The site on this target asks a binder to do two things at once. The target is a tail assembly chaperone protein from Caudoviricetes, the tailed bacteriophages, and the surface in question is built mostly from helices. Greasy target residues (Leu43, Leu54, Leu95, Phe99 and Leu102) run through it and invite a water-shy partner. Charged ones sit among them: the acids Asp55 and Asp58 on one side, the bases Arg91, Lys92 and Lys103 on another. A side chain that suits one patch may be poorly placed a few atoms away.

The binder is a nanobody, a single antibody domain that reaches its target mainly through three loops, CDR1, CDR2 and CDR3. Residues are numbered sequentially along each chain shown, not by an antibody scheme. Every structure here is a model, and "better" or "worse" reflects how favorably a structure prediction model judged each variant's interface; nothing was measured, and whether any of these designs really binds is unknown.

Target sequence: MQEQKVVTIKGKDYTVQFPNVGQYYQIEVNKQRLSGGYYNTLLQNPTVSASNALDAIDIEATLSVICPQLLRDLKVGSLSELGLQDFQELRKIYLEQIFPFLKEGYDLLKS

Starting nanobody: QVQLQESGGGLVQAGGSLRLSCAASGNTYLLYRMGWYRQAPGKEREFVAAINNVGITYYADSVKGRFTISRDNAKNTVYLQMNSLKPEDTAVYYCASIDGFYWGQGTQVTVSS

The predicted pose of the binder on its target:
């Protein structure tokens, strides 16, 4: 329910911990840091490159908080350095598994 | 804030079609990436499709070739055209603001065999 979720990439399982309130805040701070302050500019200038950059920033900001071992195993300085196939697989996992997991927990924190 | 209102659900025979609509309003930065998720009884919510504000789309493998996500930015409305429906597609379908972490209340789709 809220404790954890297992995701698999390249045949390796990673446990994603459900974030607490401070961790949700840290994810949002990380988006601004990773974008160098240009997060809103990327949102406002919708190109394919801007879209891919936003996805990479969001995924890295999230994983750095809830599953840093996954990022270390990718052995890149930034998700923007990934090959296209690896990036597409990570985006797929984000959309299919991570986002609904985070949203479900966010809903439980609302009242 | 974001407000999402789904419509277009219903009962349909296998092989049939439905078109879902999601009227969205609120902070435009939260409407950049939109999508559809679904939840069948006793199952976890699953990803169906997503679209960003430039029209780039992503689909779950189970719906590729049968479902088409689209949007009308002038109306702030996202659509899901569902063709060749199967009983396995029976679920509550939720419109989602991915950037806002918000889902609507959902619309029921029932596909009878």
């Amino acid at each position: 329910m809220q404790e954890q979720k297992v995701v698999t990439i390249k045949g390796k399982d990673y446990t994603v911990q459900f974030p607490n309130v401070g961790q949700y805040y840290q994810i949002e701070v990380n988006k601004q840091r990773l974008s160098g302050g240009y997060y809103n500019t990327l949102l406002q200038n919708p190109t394919v490159s801007a879209s891919n950059a936003l996805d990479a920033i969001d995924i890295e900001a999230t994983l750095s908080v809830i599953c840093p071992q996954l990022l270390r195993d990718l052995k890149v300085g930034s998700l923007s350095e990934l090959g296209l196939q690896d990036f597409q697989e990570l985006r797929k996992i984000y959309l299919e598994q991570i986002f609904p997991f985070l949203k479900e927990g966010y809903d439980l924190l609302k009242s | 804030q974001v407000q999402l209102q789904e419509s277009g659900g219903g009962l349909v025979q296998a092989g049939g079609s439905l078109r879902l609509s999601c009227a969205a309003s609120g902070n435009t930065y939260l409407l950049y990436r939109m999508g559809w998720y679904r939840q069948a009884p006793g199952k976890e919510r699953e990803f169906v499709a997503a679209i960003n504000n430039v029209g780039i789309t992503y689909y779950a493998d189970s719906v590729k070739g049968r479902f088409t996500i689209s949007r009308d930015n002038a109306k702030n409305t996202v659509y899901l055209q569902m063709n060749s429906l199967k009983p396995e597609d029976t679920a509550v379908y939720y419109c989602a603001s991915i950037d806002g972490f918000y889902w609507g209340q959902g619309t029921q789709v029932t596909v009878s065999s």

In the starting model, the binder's Tyr29 and Tyr32 in CDR1 lay against the target's Leu43, while its Arg33 formed salt bridges with the target's Asp55 and Asp58. CDR2 covered the stretch from Pro46 to Ser51 and reached Arg91 and Leu95. In CDR3, Ile98 and Phe101 met Phe99. Each trial below changed one or two binder residues in the best design so far.

## Trial 1: Tyr29Trp and Ile98Val

This trial combined Tyr29Trp in CDR1 with Ile98Val in CDR3. The pair was predicted to impair binding severely, so neither substitution was kept. Tyr29 had packed against the target's Leu43 and Gln44 and hydrogen-bonded to Gln44; Trp29 only grazed Asn40 and Leu43. Val98, by contrast, kept its partner's place on Phe99 and added Leu95. The weaker hold at position 29 may have contributed, but the contacts do not account for so large a drop.

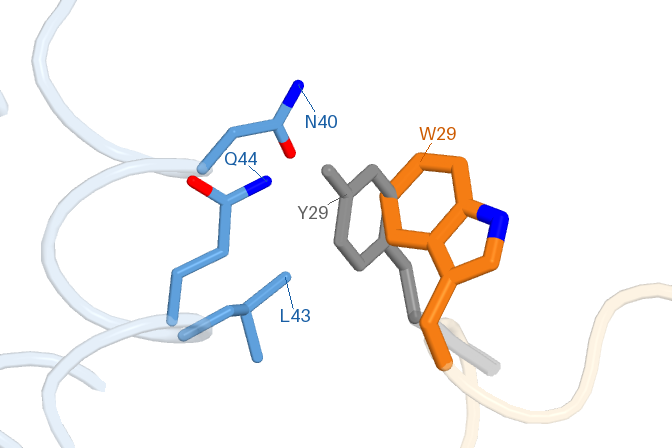
Close-up of Tyr29Trp, with the old side chain in gray, the new one in orange and the target's Asn40, Leu43 and Gln44 in blue. These views use one predicted model apiece and draw its polar contacts as dashes; only those that persist from model to model count as bonds in the text.

## Trial 2: Ala96Leu and Phe101Leu

Both substitutions fell in CDR3: Ala96Leu and Phe101Leu. Together they came out far behind in the prediction, and the starting design remained the best so far. Ala96 had lightly touched the target's Phe99, while Phe101 had packed on Phe99, Leu102, Lys103 and Tyr106. The model could not settle on a reliable placement for the variant, so there are no new contacts to interpret. Nor can the trial say which leucine mattered more.

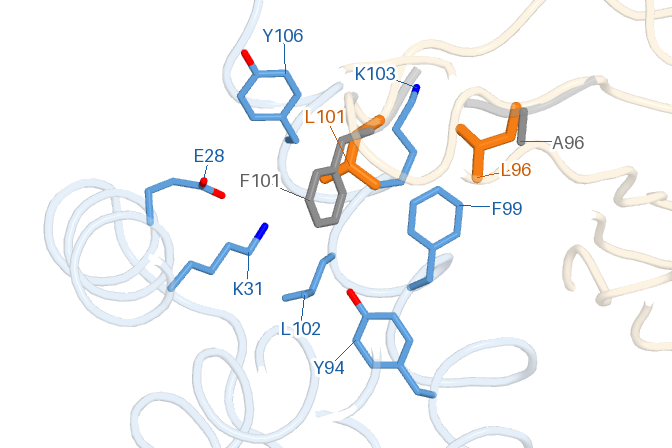
Close-up of Ala96Leu and Phe101Leu, with the variant laid onto the earlier design's pose near the target's Glu28, Lys31, Tyr94, Phe99, Leu102, Lys103 and Tyr106.

## Trial 3: Asn53Met and Tyr102Phe

Here Asn53Met in CDR2 was paired with Tyr102Phe in CDR3. Predicted affinity fell sharply, and the pair was dropped. Asn53 had rested on the target's Pro46, and Tyr102 had made slight contact with Lys103 and Lys110. Again the variant had no dependable modelled position, which leaves the cause open. Both changes did remove polar groups from the binder's surface.

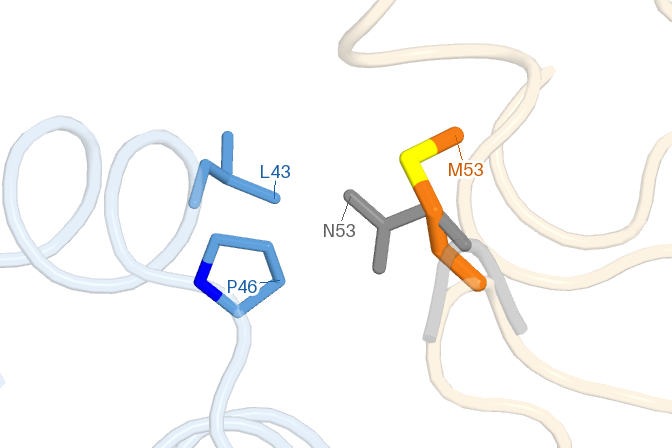
Close-up of Asn53Met beside the target's Leu43 and Pro46.

## Trial 4: Ala96Trp and Ser97Asp

Two neighbors in CDR3 changed together: Ala96Trp and Ser97Asp. The combination was predicted to be very harmful and was not carried forward. Both original residues were small and only brushed the target's Phe99. The substitutions brought a bulky aromatic ring and a negative charge to that greasy spot, either of which might plausibly fit badly. With no trustworthy pose for the variant, that remains a guess.

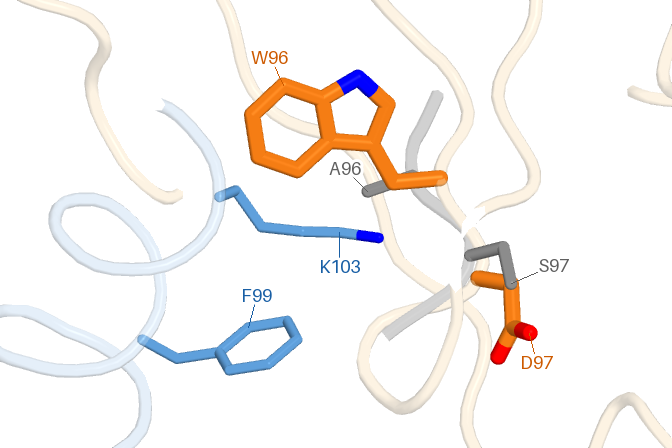
Close-up of Ala96Trp and Ser97Asp near the target's Phe99 and Lys103.

## Trial 5: Tyr29Ser and Tyr102Leu

This trial joined Tyr29Ser in CDR1 to Tyr102Leu in CDR3. It was predicted to improve binding, and both substitutions were carried forward. On the face of it, position 29 lost ground: Ser29 merely skimmed the target's Leu43, without the former packing or the hydrogen bond to Gln44. Leu102 still touched Lys103 lightly, but no longer Lys110. Elsewhere, Tyr32 gained a hydrogen bond to the backbone of Ser51, and the backbone of Phe101 gained one to Lys103. Perhaps the smaller side chains let their neighbors settle better, though the trial cannot divide the credit.

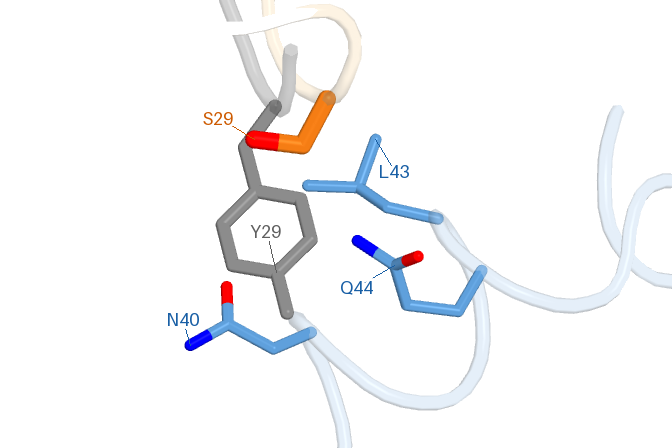
Close-up of Tyr29Ser beside the target's Asn40, Leu43 and Gln44.

## Trial 6: Ile98Lys

A single CDR3 substitution, Ile98Lys, was tested next. It was predicted to diminish binding greatly, and isoleucine stayed. Ile98 had packed on the target's Phe99. Lys98 kept that contact, added Tyr94, and formed salt bridges with Asp55 and Asp58, yet the binder's Trp103 lost its packing on Phe99. The likely lesson is that a positive charge sits poorly in this greasy spot, especially when Arg33 already served the same two acids.

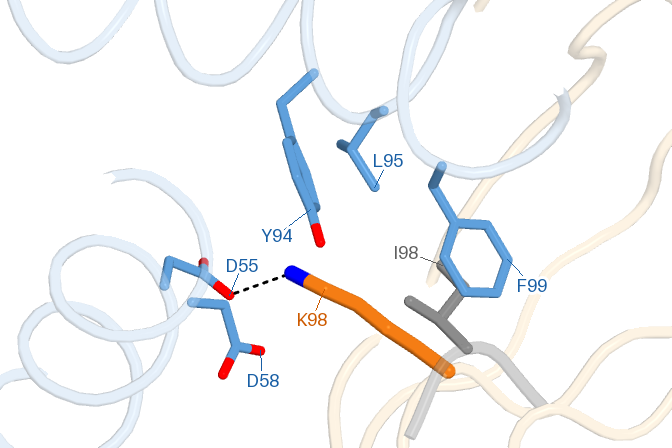
Close-up of Ile98Lys with the target's Asp55, Asp58, Tyr94, Leu95 and Phe99.

## Trial 7: Asp99Asn

The next substitution, Asp99Asn, lay one residue further along CDR3. Predicted affinity rose, and Asn99 joined the best design so far. Asp99 had sat close to the target's Asp58, placing two negative charges near each other. Asparagine is similar in size but carries no charge, and it made no lasting contact of its own. The gain therefore probably came from relieving a repulsion rather than from adding a grip.

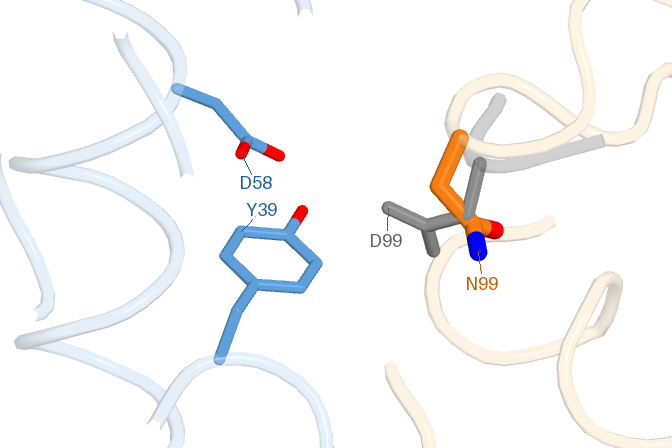
Close-up of Asp99Asn near the target's Tyr39 and Asp58.

## Trial 8: Phe101Leu

Phe101Leu, half of the second trial's pair, was now tried alone in CDR3. It was predicted to be harmless, with no real change either way, so phenylalanine was retained. Both side chains packed on the same target residues: Tyr24, Phe99, Leu102, Lys103 and Tyr106. The binder's Ala96 also moved into firmer contact with Phe99. A greasy side chain of either shape seems to serve here. That casts suspicion on Ala96Leu for the earlier failure, although the surrounding design had changed in the meantime.

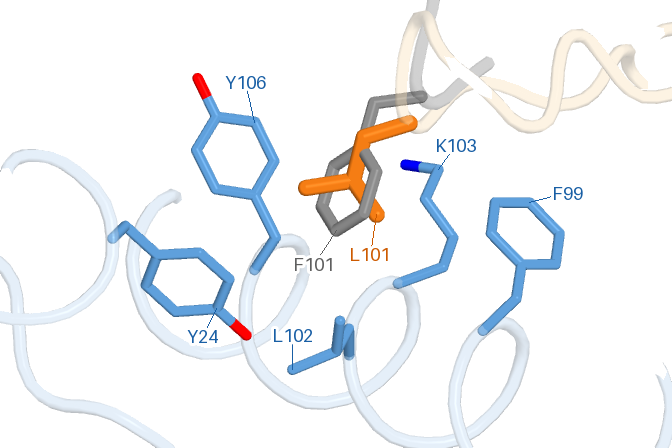
Close-up of Phe101Leu among the target's Tyr24, Phe99, Leu102, Lys103 and Tyr106.

## Trial 9: Tyr58Trp and Ser97Pro

Tyr58Trp in CDR2 was combined with Ser97Pro in CDR3. The pair came out a long way behind in the prediction, and neither was adopted. Trp58 kept the packing on the target's Leu95 and added Arg91, while Pro97 still just touched Phe99. Arg45 even gained a salt bridge with Asp107. Against that, Tyr32 and Asn52 lost hydrogen bonds to Ser51, and Ala50 lost its packing on Leu95. These losses do not clearly explain the size of the fall, and the two substitutions cannot be separated.

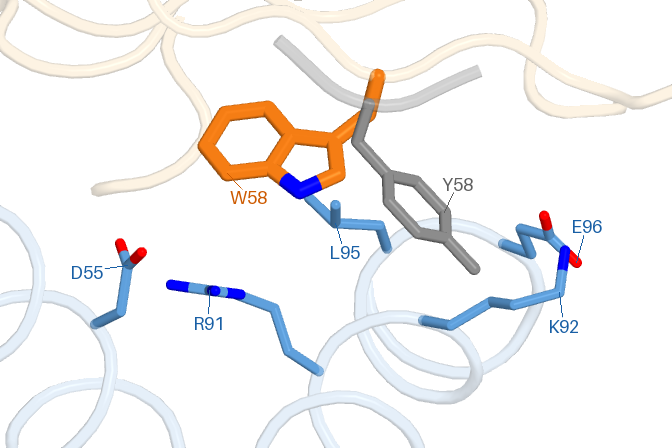
Close-up of Tyr58Trp with the target's Asp55, Arg91, Lys92, Leu95 and Glu96.

## Trial 10: Tyr32Glu and Tyr58Met

Two tyrosines were replaced, Tyr32Glu in CDR1 and Tyr58Met in CDR2. The prediction barely moved, and both tyrosines were kept. Glu32 still packed on the target's Leu43 and Leu54 and hydrogen-bonded to Ser51, but its negative charge lay close to Asp55. Met58 packed on Arg91, Lys92 and Leu95, where Tyr58 had packed on Leu95 alone. The broader contact at position 58 may have offset the awkward charge at position 32.

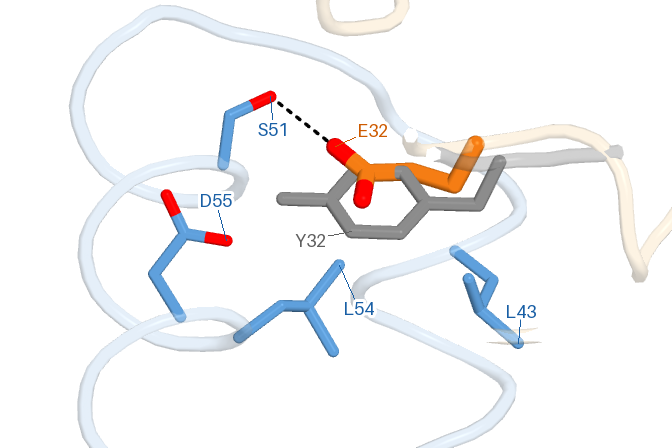
Close-up of Tyr32Glu beside the target's Leu43, Ser51, Leu54 and Asp55.

## Trial 11: Asn53Met

Asn53Met returned, this time alone in CDR2. It was predicted to be strongly harmful, and asparagine stayed in place. Asn53 had only skimmed the target's Leu43 and Pro46. In the variant's model the whole binder sat differently, with Met53 packed on Phe99 and Lys103. A larger, greasier side chain may have favored this other arrangement. The result also makes Asn53Met a likely contributor to the third trial's poor showing.

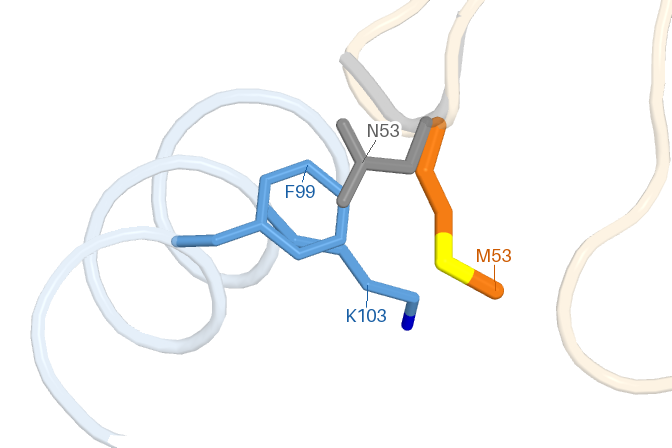
Close-up of Asn53Met near the target's Phe99 and Lys103, with the old binder laid onto the new pose.

## Trial 12: Ser29Arg and Arg33Leu

Both substitutions were in CDR1: Ser29Arg and Arg33Leu. Together they were predicted to boost binding, and both were carried forward. Arg29 reached a little further than serine, lightly touching the target's Asn40, Leu43 and Gln44. Leu33 gave up the salt bridges to Asp55 and Asp58 for slight contact with Asp55 and Leu95. Trp103 gained a hydrogen bond to Asp107. Charged groups pay a price for leaving water, which may be why losing those salt bridges did not hurt, but the pair hides each substitution's share.

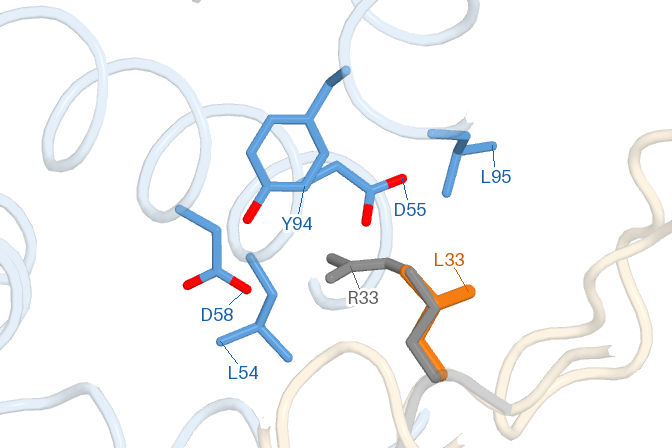
Close-up of Arg33Leu with the target's Leu54, Asp55, Asp58, Tyr94 and Leu95.

## Trial 13: Arg29Leu and Val54Tyr

Arg29Leu in CDR1 was tried with Val54Tyr in CDR2. The two were predicted to impair binding, so the best design so far was unchanged. Leu29 packed more firmly than arginine on the target's Leu43 and Gln44. Tyr54 gained a hydrogen bond to the backbone of Pro46 and kept its packing on Pro46 and Thr47, but lost Val48. Asn52 also lost its hydrogen bond to Ser51. Tyrosine may simply be too bulky to keep valine's greasy contact with Val48.

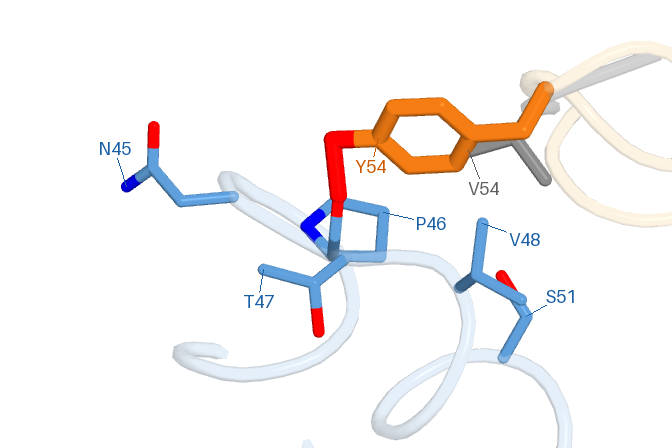
Close-up of Val54Tyr beside the target's Asn45, Pro46, Thr47, Val48 and Ser51.

## Trial 14: Asn99Trp

Position 99 in CDR3 changed again, with Asn99Trp. This came out behind in the prediction, and asparagine was kept. Asn99 had made only faint contact with the target's Lys31, Leu43 and Asp58. Trp99 did far more, packing on Asp55, Asp58, Ile59 and Tyr94 and hydrogen-bonding to Asp55. Meanwhile Tyr32 lost its contacts with Ser51 and Asp55, taking up a hydrogen bond to the backbone of Leu43 instead. The large ring probably crowded its surroundings.

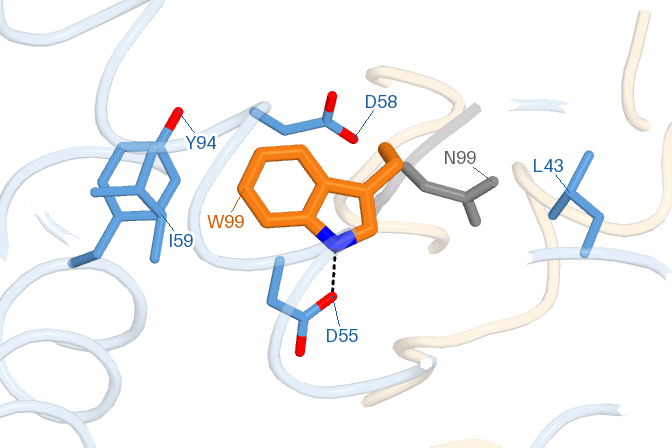
Close-up of Asn99Trp with the target's Leu43, Asp55, Asp58, Ile59 and Tyr94.

## Trial 15: Tyr58Val and Leu102Trp

Tyr58Val in CDR2 accompanied Leu102Trp in CDR3. Predicted affinity fell, and the pair was set aside. Val58 still packed on the target's Leu95 but exchanged Arg91 for Lys92; Trp102 packed on Lys110, where Leu102 had lightly touched Lys103. Farther off, Glu44 lost its salt bridge with Lys5, and Ile56 lost its packing on Val48. The missing attraction between opposite charges may be part of the reason, but the trial does not show which substitution caused it.

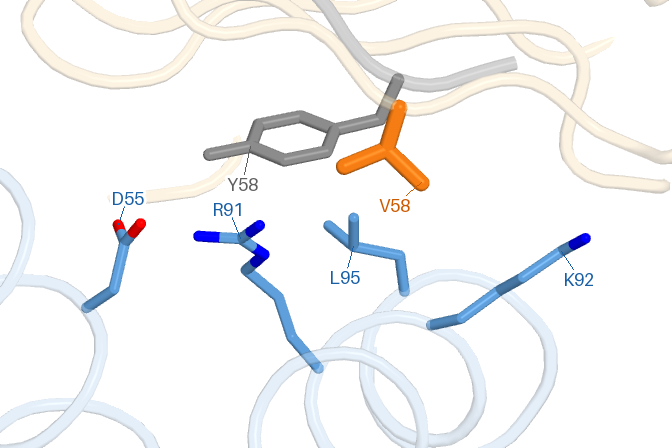
Close-up of Tyr58Val near the target's Asp55, Arg91, Lys92 and Leu95.

## Trial 16: Ile98Pro

Ile98Pro altered CDR3 on its own. It made no meaningful difference to predicted binding, and isoleucine remained. Like Ile98, Pro98 packed on the target's Leu95 and Phe99, so the greasy contact survived. Around it, Tyr32 exchanged its contacts with Ser51 for hydrogen bonds to Asp58 and to the backbones of Leu54 and Asp55, while Asn52 lost its bond to Ser51. Keeping a water-shy side chain on Phe99 is the likeliest reason for the steady result.

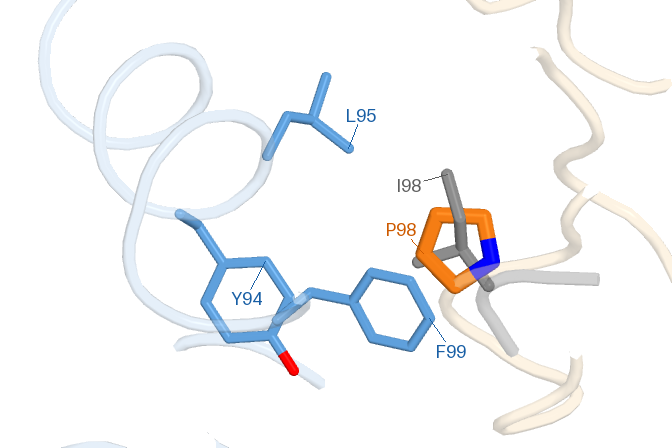
Close-up of Ile98Pro beside the target's Tyr94, Leu95 and Phe99.

## Trial 17: Tyr32Leu and Leu33Ile

Adjacent CDR1 residues changed here: Tyr32Leu and Leu33Ile. The pair was predicted to be harmful and went no further. Leu32 kept the packing on the target's Leu43 and Leu54 but lost the contacts with Ser51 and the hydrogen bond to Asp55. Ile33 grazed Asp55 and no longer touched Leu95. A purely greasy side chain at position 32 may be a poor match for polar Ser51 and Asp55, though Leu33Ile could share the blame.

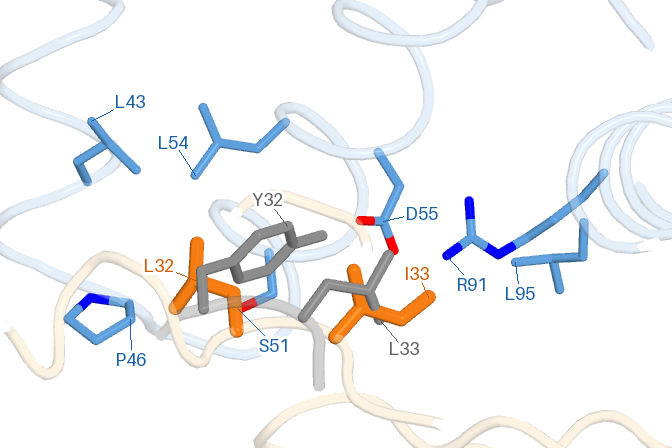
Close-up of Tyr32Leu and Leu33Ile with the target's Leu43, Pro46, Ser51, Leu54, Asp55, Arg91 and Leu95.

## Trial 18: Tyr32Asn and Ile56Leu

Tyr32Asn in CDR1 was matched with Ile56Leu in CDR2. Predicted binding held level, and neither substitution was adopted. Asn32 packed only on the target's Leu54, without tyrosine's hydrogen bonds, whereas Leu56 stayed on Val48 just as isoleucine had. Asp61 lost its salt bridge with Lys92, and the hydrogen bond to Ser51 passed from Asn52 to Asn53. The contacts alone would suggest a loss, so they do not fully explain the level result.

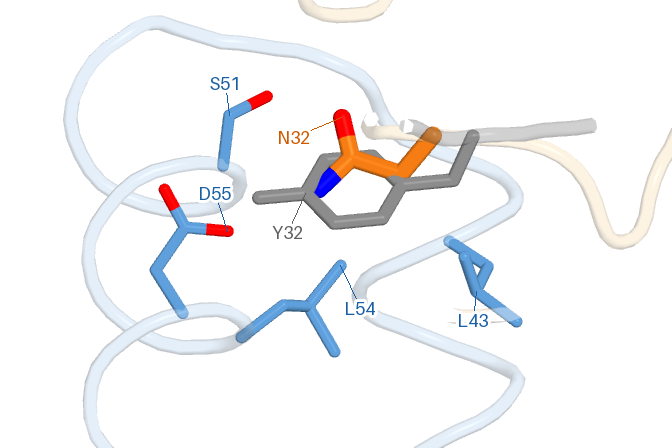
Close-up of Tyr32Asn near the target's Leu43, Ser51, Leu54 and Asp55.

## Trial 19: Asn53Ser

Asn53Ser tested a smaller polar residue in CDR2. It was predicted to be harmless, neither helping nor hurting, and asparagine was retained. Ser53 still brushed the target's Pro46 but no longer reached Leu43. Tyr32 lost its hydrogen bond to Asp55, and Asn52 lost the one to Ser51. Since the original side chain made so little contact, trimming it probably cost little.

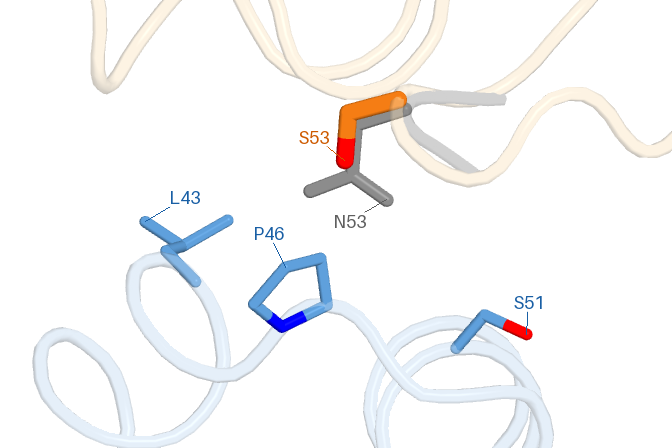
Close-up of Asn53Ser beside the target's Leu43, Pro46 and Ser51.

## The final design

The best design overall was the one reached in Trial 12. It differs from the starting nanobody by Tyr29Arg, Arg33Leu, Asp99Asn and Tyr102Leu, and its predicted binding is far better than the start's, with a confidently modelled interface.

Final nanobody: QVQLQESGGGLVQAGGSLRLSCAASGNTRLLYLMGWYRQAPGKEREFVAAINNVGITYYADSVKGRFTISRDNAKNTVYLQMNSLKPEDTAVYYCASINGFLWGQGTQVTVSS

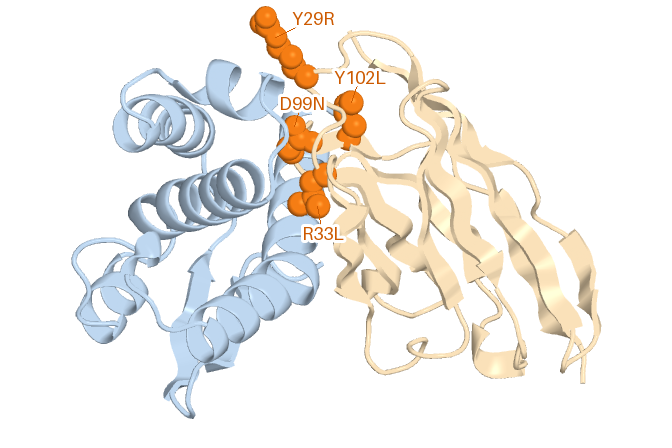
The whole final complex, with the target in pale blue, the binder in pale orange and the side chains that differ from the start as orange spheres.

## What this target wants from a binder

The predictions favor a greasy core in CDR3. Position 98 should carry a water-shy side chain to meet the target's Leu95 and Phe99: proline matched isoleucine, while lysine was strongly disfavored despite its new salt bridges. Position 101 also wants a greasy group, and phenylalanine and leucine did equally well. Between them, position 99 favors a modest, uncharged residue. Asparagine improved on aspartate near Asp58, and tryptophan was worse.

In CDR2, position 53 is best kept small and polar, since serine was tolerated and methionine was not. Val54 and Ile56 cover the stretch from Pro46 to Val48, and leucine at 56 did no evident harm in its pair. Tyr58 packs on Arg91 and Leu95; methionine held level there in a pair, while tryptophan and valine appeared only in losing ones.

In CDR1, position 32 seems to prefer some polarity near Ser51 and Asp55, although each alternative was tested alongside another change. Arg29 and Leu33 arrived together, so their separate value is unknown, as is that of Leu102, which arrived with Ser29.

The unchanged framework residues matter to the model as well. Tyr37, Phe47 and Trp103 line the helix from Leu95 to Lys103, while Glu44 and Asp61 pair with the target's Lys5 and Lys92.

What to avoid is negative charge near Asp58, positive charge against Phe99, and bulk where the fit is close. Larger residues at 96 appeared only in failing pairs, as did both replacements at 97, so leaving Ala96 and Ser97 alone is the cautious choice. Above all, more contacts did not reliably mean a better prediction: Lys98 and Trp99 each gained several and still fell behind.